Mutating a nanobody against a DUF402 protein

Our target was a DUF402 domain-containing protein from Georgenia yuyongxinii, possibly just one domain of it. The site lay across several strands and the loop at the start of the chain. Nothing was measured in a lab: both the structures and the effects of the mutations were computed.

Here is the target: MNLTSEVRHPGGYAHWQGTTYEATGARGLVRLIASQEDSPGPQWHRGLDRRGHTEYTLIVPLADVDWWIHVSVDATWEGLDFQLMRLESDGLVSGYLDDRGLTSAHDVTAEQQGGWLKRVDRGEVHLGVPLECLANLRETVTDSKASALQDR

And here is the starting nanobody: QVQLVESGGGLVQTGGSLRLSCAASGRITDIYLFGWFRQAPGKEREFVSSIMWGGDLTFYANSVKGRFTISRDNAKNTVYLQMNSLKAEDTAVYYCAATKVRTVSYNVPEDYAYWGQGTQVTVSS

Structure prediction before any mutation:
Amino acid sequence: MNLTSEVRHPGGYAHWQGTTYEATGARGLVRLIASQEDSPGPQWHRGLDRRGHTEYTLIVPLADVDWWIHVSVDATWEGLDFQLMRLESDGLVSGYLDDRGLTSAHDVTAEQQGGWLKRVDRGEVHLGVPLECLANLRETVTDSKASALQDR
Amino acid sequence: QVQLVESGGGLVQTGGSLRLSCAASGRITDIYLFGWFRQAPGKEREFVSSIMWGGDLTFYANSVKGRFTISRDNAKNTVYLQMNSLKAEDTAVYYCAATKVRTVSYNVPEDYAYWGQGTQVTVSS
């Protein structure tokens, strides 16, 4: 599910044999990931993700994928720069908030919007809010296949 | 170094269809994305759709998703925009654009280096 019709969830994606999968990779190989109950095919290895949900993986050569990209999503929240990282199960979106200009009024605003703002170890600031509270949503795609080929 | 030429614009009634073409020439082998943008009178240029030149990855503006389809023919170095179920608000000059940059905000006109001269699309009732 996309966050909007123009924005994809952040992360890696690869297209292999007509289907797009979540993907990670290194060193000329791409790890395809299918988070689903039924196997995509007999060559896929069944396992569990970190939360105990069924996950299938398949490692394929880089040359066998049609394309492989990394998607990053940036936005602003109340005038502060925000890097969107995930869609939460409660319908909020969450990620990292730039702390330049952050005040305690922002904590109140996040709560009033039905979200949360947390200051965590090492000075990181995390924000969770409804998607409609973000402005200037911008999806950037990076060609991971081209980058991996250059590193060889 | 890259030339883009649009064609296929014209006058069409609401609910009608039109197919735009963008012919590319020059040094085009390292193009990453082709895009369609449009500009109505008195408005800023806005994103319509884009496609990866080396694959089938596509992007669409929310206002056109489900009605417009972007495609390509690498043998003819041409990108197409099939526009169905046209509405009055689709009236604009449509521009073809291209970028060689491989880290790109696909819906931002400033990220595209090469532009065509545009083709007029007019939708009337």

Numbering runs sequentially along each chain, with no antibody scheme. At the start, the binder's CDR3 lay along the target strand from R138 to D143. Its CDR2 rested on target W67 and I69, and its framework reached the target's N-terminal stretch. Each design added a mutation to the baseline, meaning the best design so far.

We began in CDR3 with S105Y, and the change seemed to hurt predicted binding badly. The serine had packed on target R138 and hydrogen-bonded to T140. With tyrosine, no reliable complex emerged. A large ring probably could not fit where a small hydroxyl had tucked against the strand.

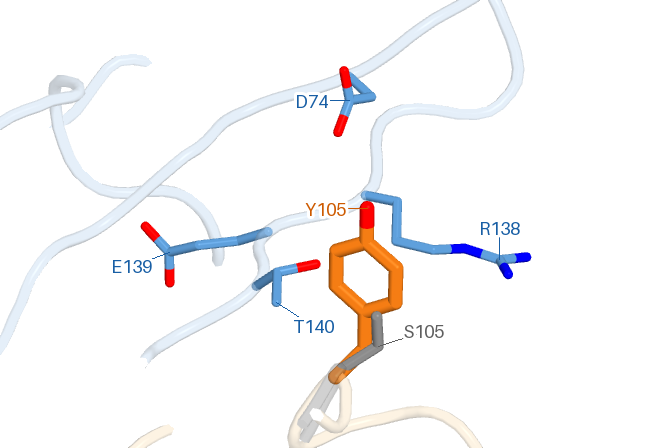
S105Y laid onto the earlier pose near target D74, R138, E139 and T140, with the old side chain gray, the new one orange and target residues blue. These views use one predicted model apiece and draw its polar contacts as dashes; only those that persist from model to model count as bonds in the text.

With Y32G in CDR1, the binder was expected to bind far worse. The tyrosine had rested against target D143, and the glycine design found no convincing placement. Glycine removes the side chain and loosens the backbone, and either could have mattered.

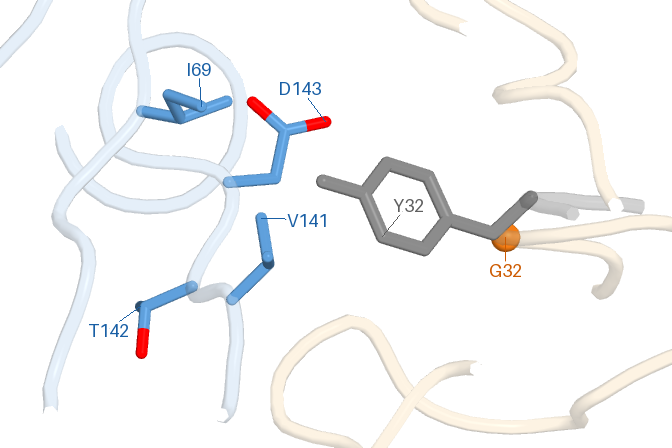
Y32G with target I69, V141, T142 and D143.

Predicted affinity for M52S, in CDR2, went down sharply. The methionine had packed on target W67, a natural pairing of a flexible, greasy chain with an aromatic face. Serine is short and polar and presumably could not cover that surface. The docking became uncertain.

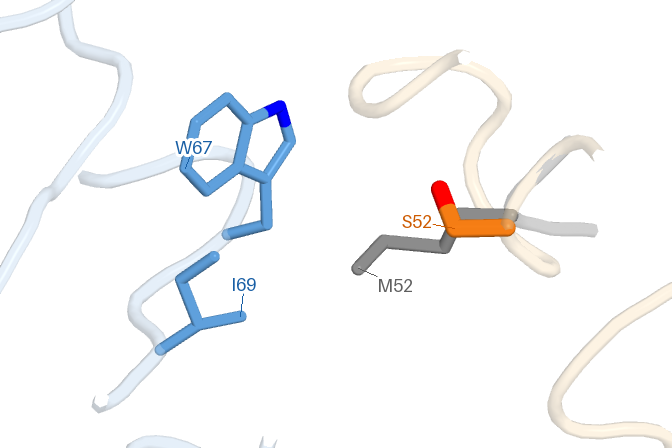
M52S laid onto the earlier pose, with target W67 and I69.

When D111E was introduced into CDR3, modelled binding improved. Neither the aspartate nor the glutamate held a steady contact with the target, so the contacts did not explain the gain. The mutation kept the negative charge and lengthened its reach by one carbon. This design became the baseline.

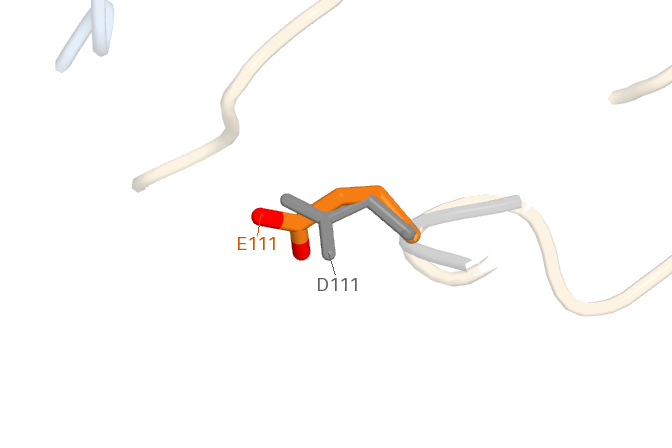
D111E, with no target residue close enough to draw.

Back in CDR2, L57W seemed to do great harm to predicted binding. Leucine had packed on both W67 and I69 of the target, whereas the tryptophan design had no trustworthy pose. Both side chains are hydrophobic, so the likely trouble was shape, with a broad, rigid ring replacing a compact branch.

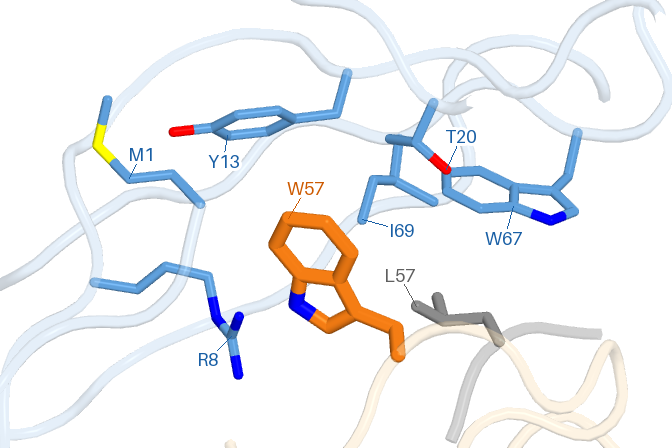
L57W with target M1, R8, Y13, T20, W67 and I69.

With D56R next door, the binder was predicted to bind much worse. The aspartate had sat close to target D66, so reversing its charge might have turned repulsion into attraction. Yet the complex could no longer be placed with confidence. Perhaps arginine was too long for this spot, whatever its charge offered.

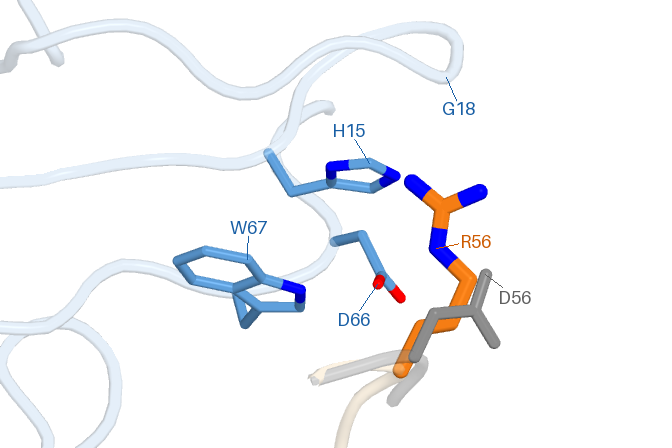
D56R laid onto the earlier pose, with target H15, G18, D66 and W67.

Predicted affinity for R102K, in CDR3, went down. The arginine had packed on target D143, paired with it backbone to backbone, and formed a salt bridge with it. Lysine kept the backbone bond and the packing, and also touched target A146, but the salt bridge disappeared. Positive charge alone was apparently not enough, perhaps because arginine's flat, forked tip suits a carboxylate better.

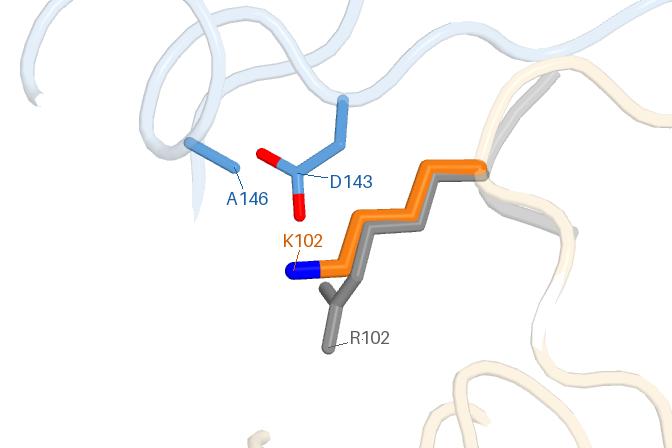
R102K with target D143 and A146.

When Y32S went into the baseline, modelled binding weakened. Serine made no lasting contact where tyrosine had packed on target D143. The binder's M52 also left target W67 and settled against I69 and D143. That suggested the tyrosine helped hold its neighbor in place, although the contacts did not reveal why serine cost less than glycine.

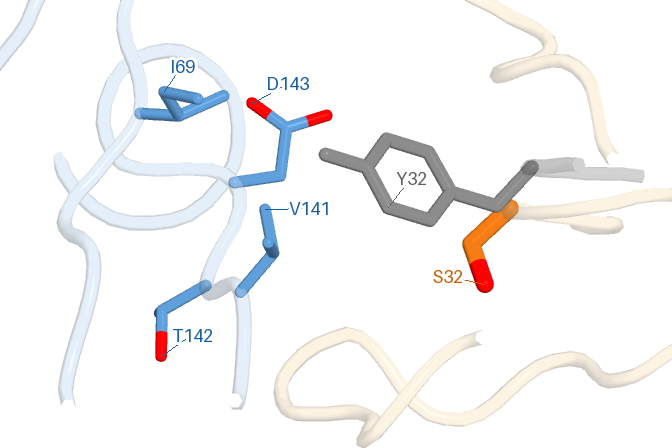
Y32S with target I69, V141, T142 and D143.

The T58Y change in CDR2 seemed to help predicted binding. Threonine had only grazed target R8, and tyrosine had no steady partner, but things moved around it. The binder's D56 gained a backbone hydrogen bond to target W67. Meanwhile, binder F59 lost its packing on target R8, and binder N62 and K65 lost hydrogen bonds to target S5. The benefit may have come from reseating CDR2. The baseline now carried D111E and T58Y.

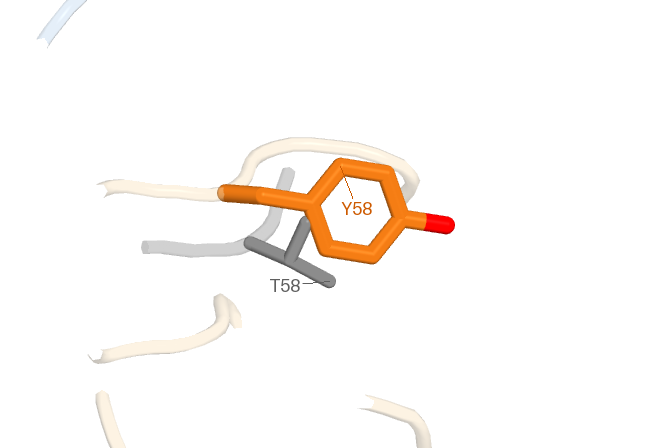
T58Y, with no target residue near enough to show.

With V101P in CDR3, the binder was expected to bind better. Neither residue kept a contact with the target, and the only change was that binder T103 stopped packing on target T142. Proline restricts the backbone, so it may have steadied the loop just ahead of the stretch that pairs with the target strand. V101P joined the baseline.

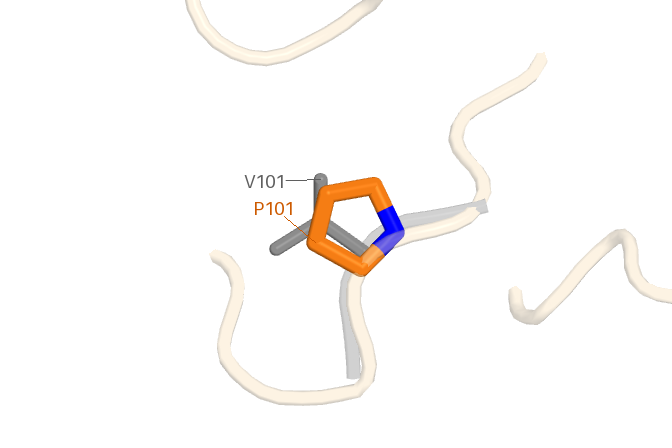
V101P, with no target residue within drawing distance.

Predicted affinity for D56Y went down. The tyrosine packed on target H15, and binder T103 regained its contact with target T142, but the backbone hydrogen bond from position 56 to target W67 was lost. The new packing apparently did not repay that loss. As with arginine, a larger side chain may have disturbed the seating of CDR2.

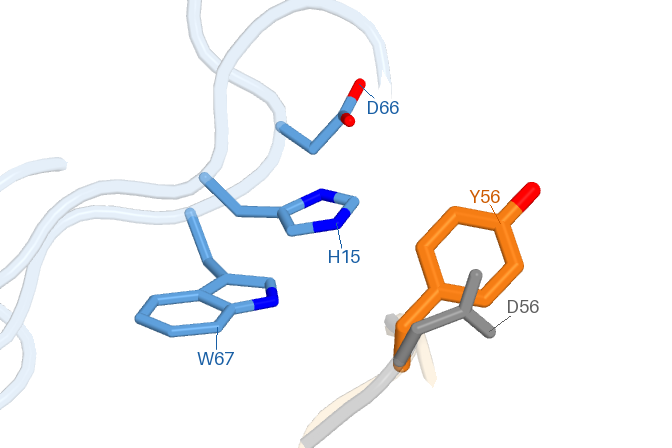
D56Y with target H15, D66 and W67.

When Y32P was introduced, modelled binding weakened greatly. No dependable pose remained to inspect. Proline could hardly reproduce the tyrosine's packing on target D143, and its constrained backbone may also have bent CDR1.

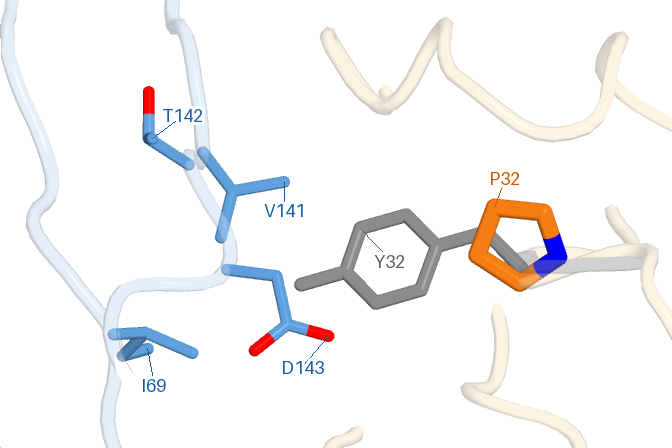
Y32P laid onto the earlier pose, with target I69, V141, T142 and D143.

The S105N change seemed to hurt predicted binding severely. In this baseline, serine hydrogen-bonded to target R138 and T140 and packed on R138. Asparagine bonded instead to the backbone of target E139, and the whole pose shifted. Binder Y106 lost its backbone pairing with E139, and binder N107 lost its bonds to the backbone of target L137 and E139. Binder N62 picked up contacts with target S5 and E6, apparently too little to compensate. Taken with tyrosine, this suggested that even a modest increase in size crowded the strand.

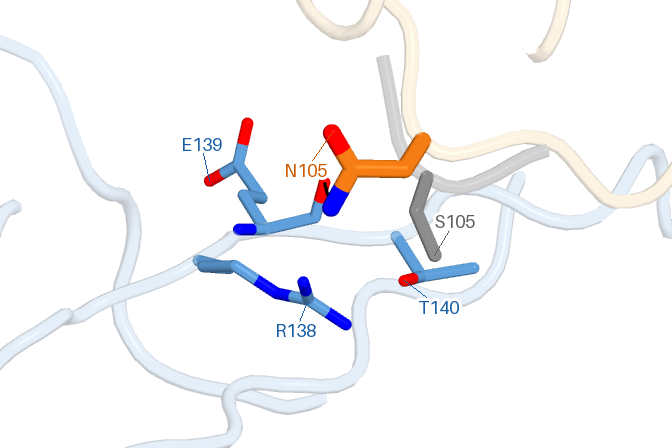
S105N with target R138, E139 and T140.

With T103L in CDR3, the binder was predicted to bind far worse. Threonine had only brushed target T140, V141 and T142, yet the leucine design failed to dock convincingly. Those light contacts explained little. However, position 103 lay between binder R102 and V104, both of which paired with the target backbone, and threonine's branching favors the extended shape that such pairing needs.

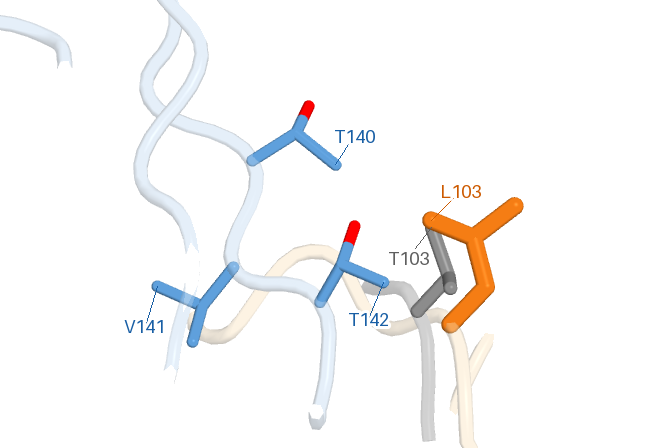
T103L with target T140, V141 and T142.

Predicted affinity for L33I, in CDR1, dropped steeply. Both isomers made only glancing contact with target V141, but binder D56 lost its backbone hydrogen bond to target W67. Moving the branch closer to the backbone may have altered packing within the nanobody and nudged CDR2, though the contacts hardly accounted for so large a drop.

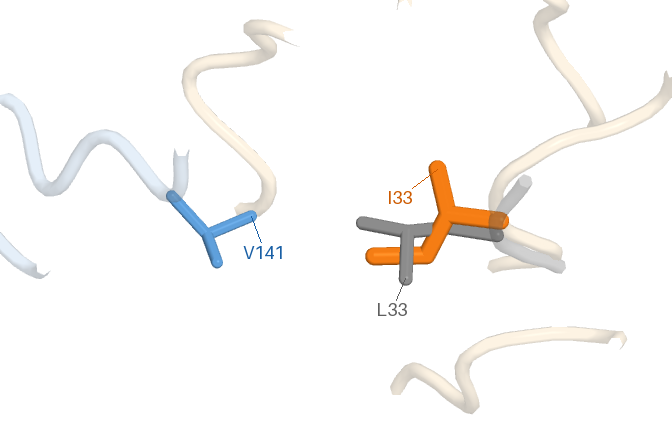
L33I with target V141.

When Y32E was introduced, modelled binding was much weakened, and the binder had no credible placement. The mutation replaced the ring that had packed on target D143 with a negative charge. Lost packing and repulsion between the two acids could both have contributed.

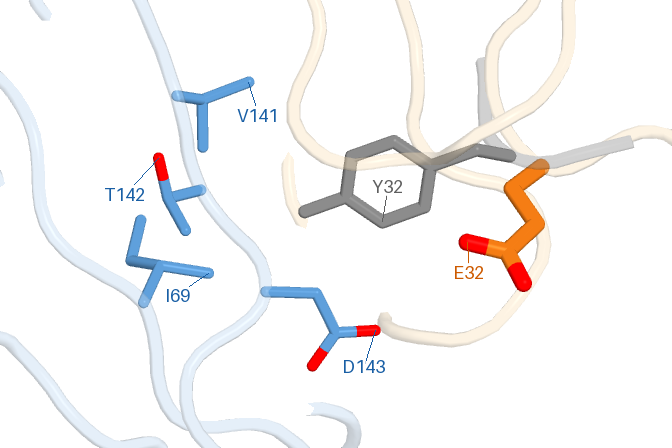
Y32E laid onto the earlier pose, with target I69, V141, T142 and D143.

The R102F change seemed to hurt predicted binding badly. Arginine had supplied packing, a backbone bond and a salt bridge at target D143, while phenylalanine gave no well-defined complex. A nonpolar ring cannot partner a carboxylate in that way, which may be why it fared worse than lysine.

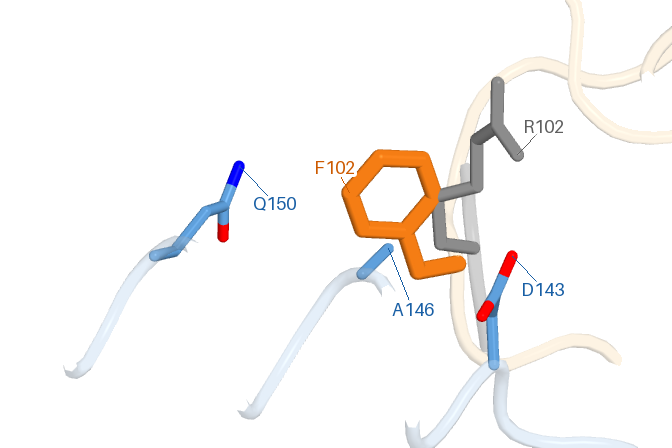
R102F with target D143, A146 and Q150.

The best design overall therefore carried T58Y, V101P and D111E. Its predicted binding was far better than the starting design's, and its modelled interface was a confident one. In that complex, binder E111 formed a salt bridge with target R138, a contact that had not been steady when the mutation first went in.

Here is the final sequence: QVQLVESGGGLVQTGGSLRLSCAASGRITDIYLFGWFRQAPGKEREFVSSIMWGGDLYFYANSVKGRFTISRDNAKNTVYLQMNSLKAEDTAVYYCAATKPRTVSYNVPEEYAYWGQGTQVTVSS

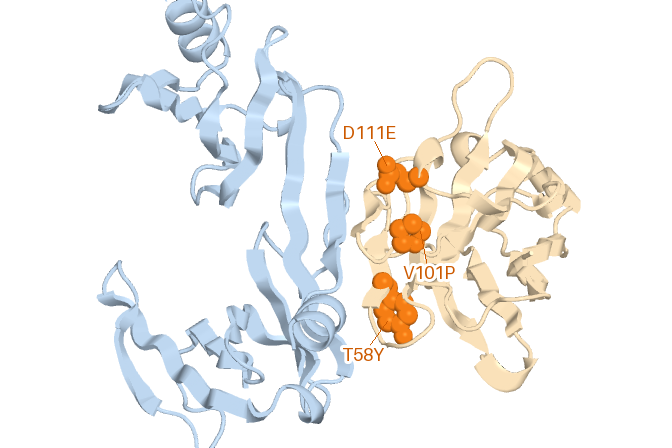
The whole final complex, with the target pale blue, the binder pale orange and the side chains that differ from the start as orange spheres.

So what did this target want? Above all, the predictions favored a CDR3 lying along the target strand, with binder R102, V104 and Y106 pairing with the backbones of target D143, V141 and E139. They favored arginine at 102 for its salt bridge, threonine at 103, and a small serine at 105 to bond with target R138 and T140. Binder N107, V108 and E111 completed that side, around target L137 to E139.

Beside the strand, the predictions favored tyrosine at binder position 32 against target D143, and the medium-sized hydrophobic M52 and L57 on the target patch formed by W67 and I69. They also preferred aspartate at 56 and leucine at 33. Binder F59 packed on target T4 and V141, and framework residues F47, N62 and K65 held the target's N-terminus, though none of these was mutated.

The things to avoid, by these predictions, were extra bulk at 56, 57, 103 or 105, a small polar residue at 52, a shifted branch at 33, and the loss of the tyrosine at 32 or the arginine at 102. The predicted gains came from positions with little or no direct contact at the time, where the favored residues were tyrosine at 58, proline at 101 and glutamate at 111.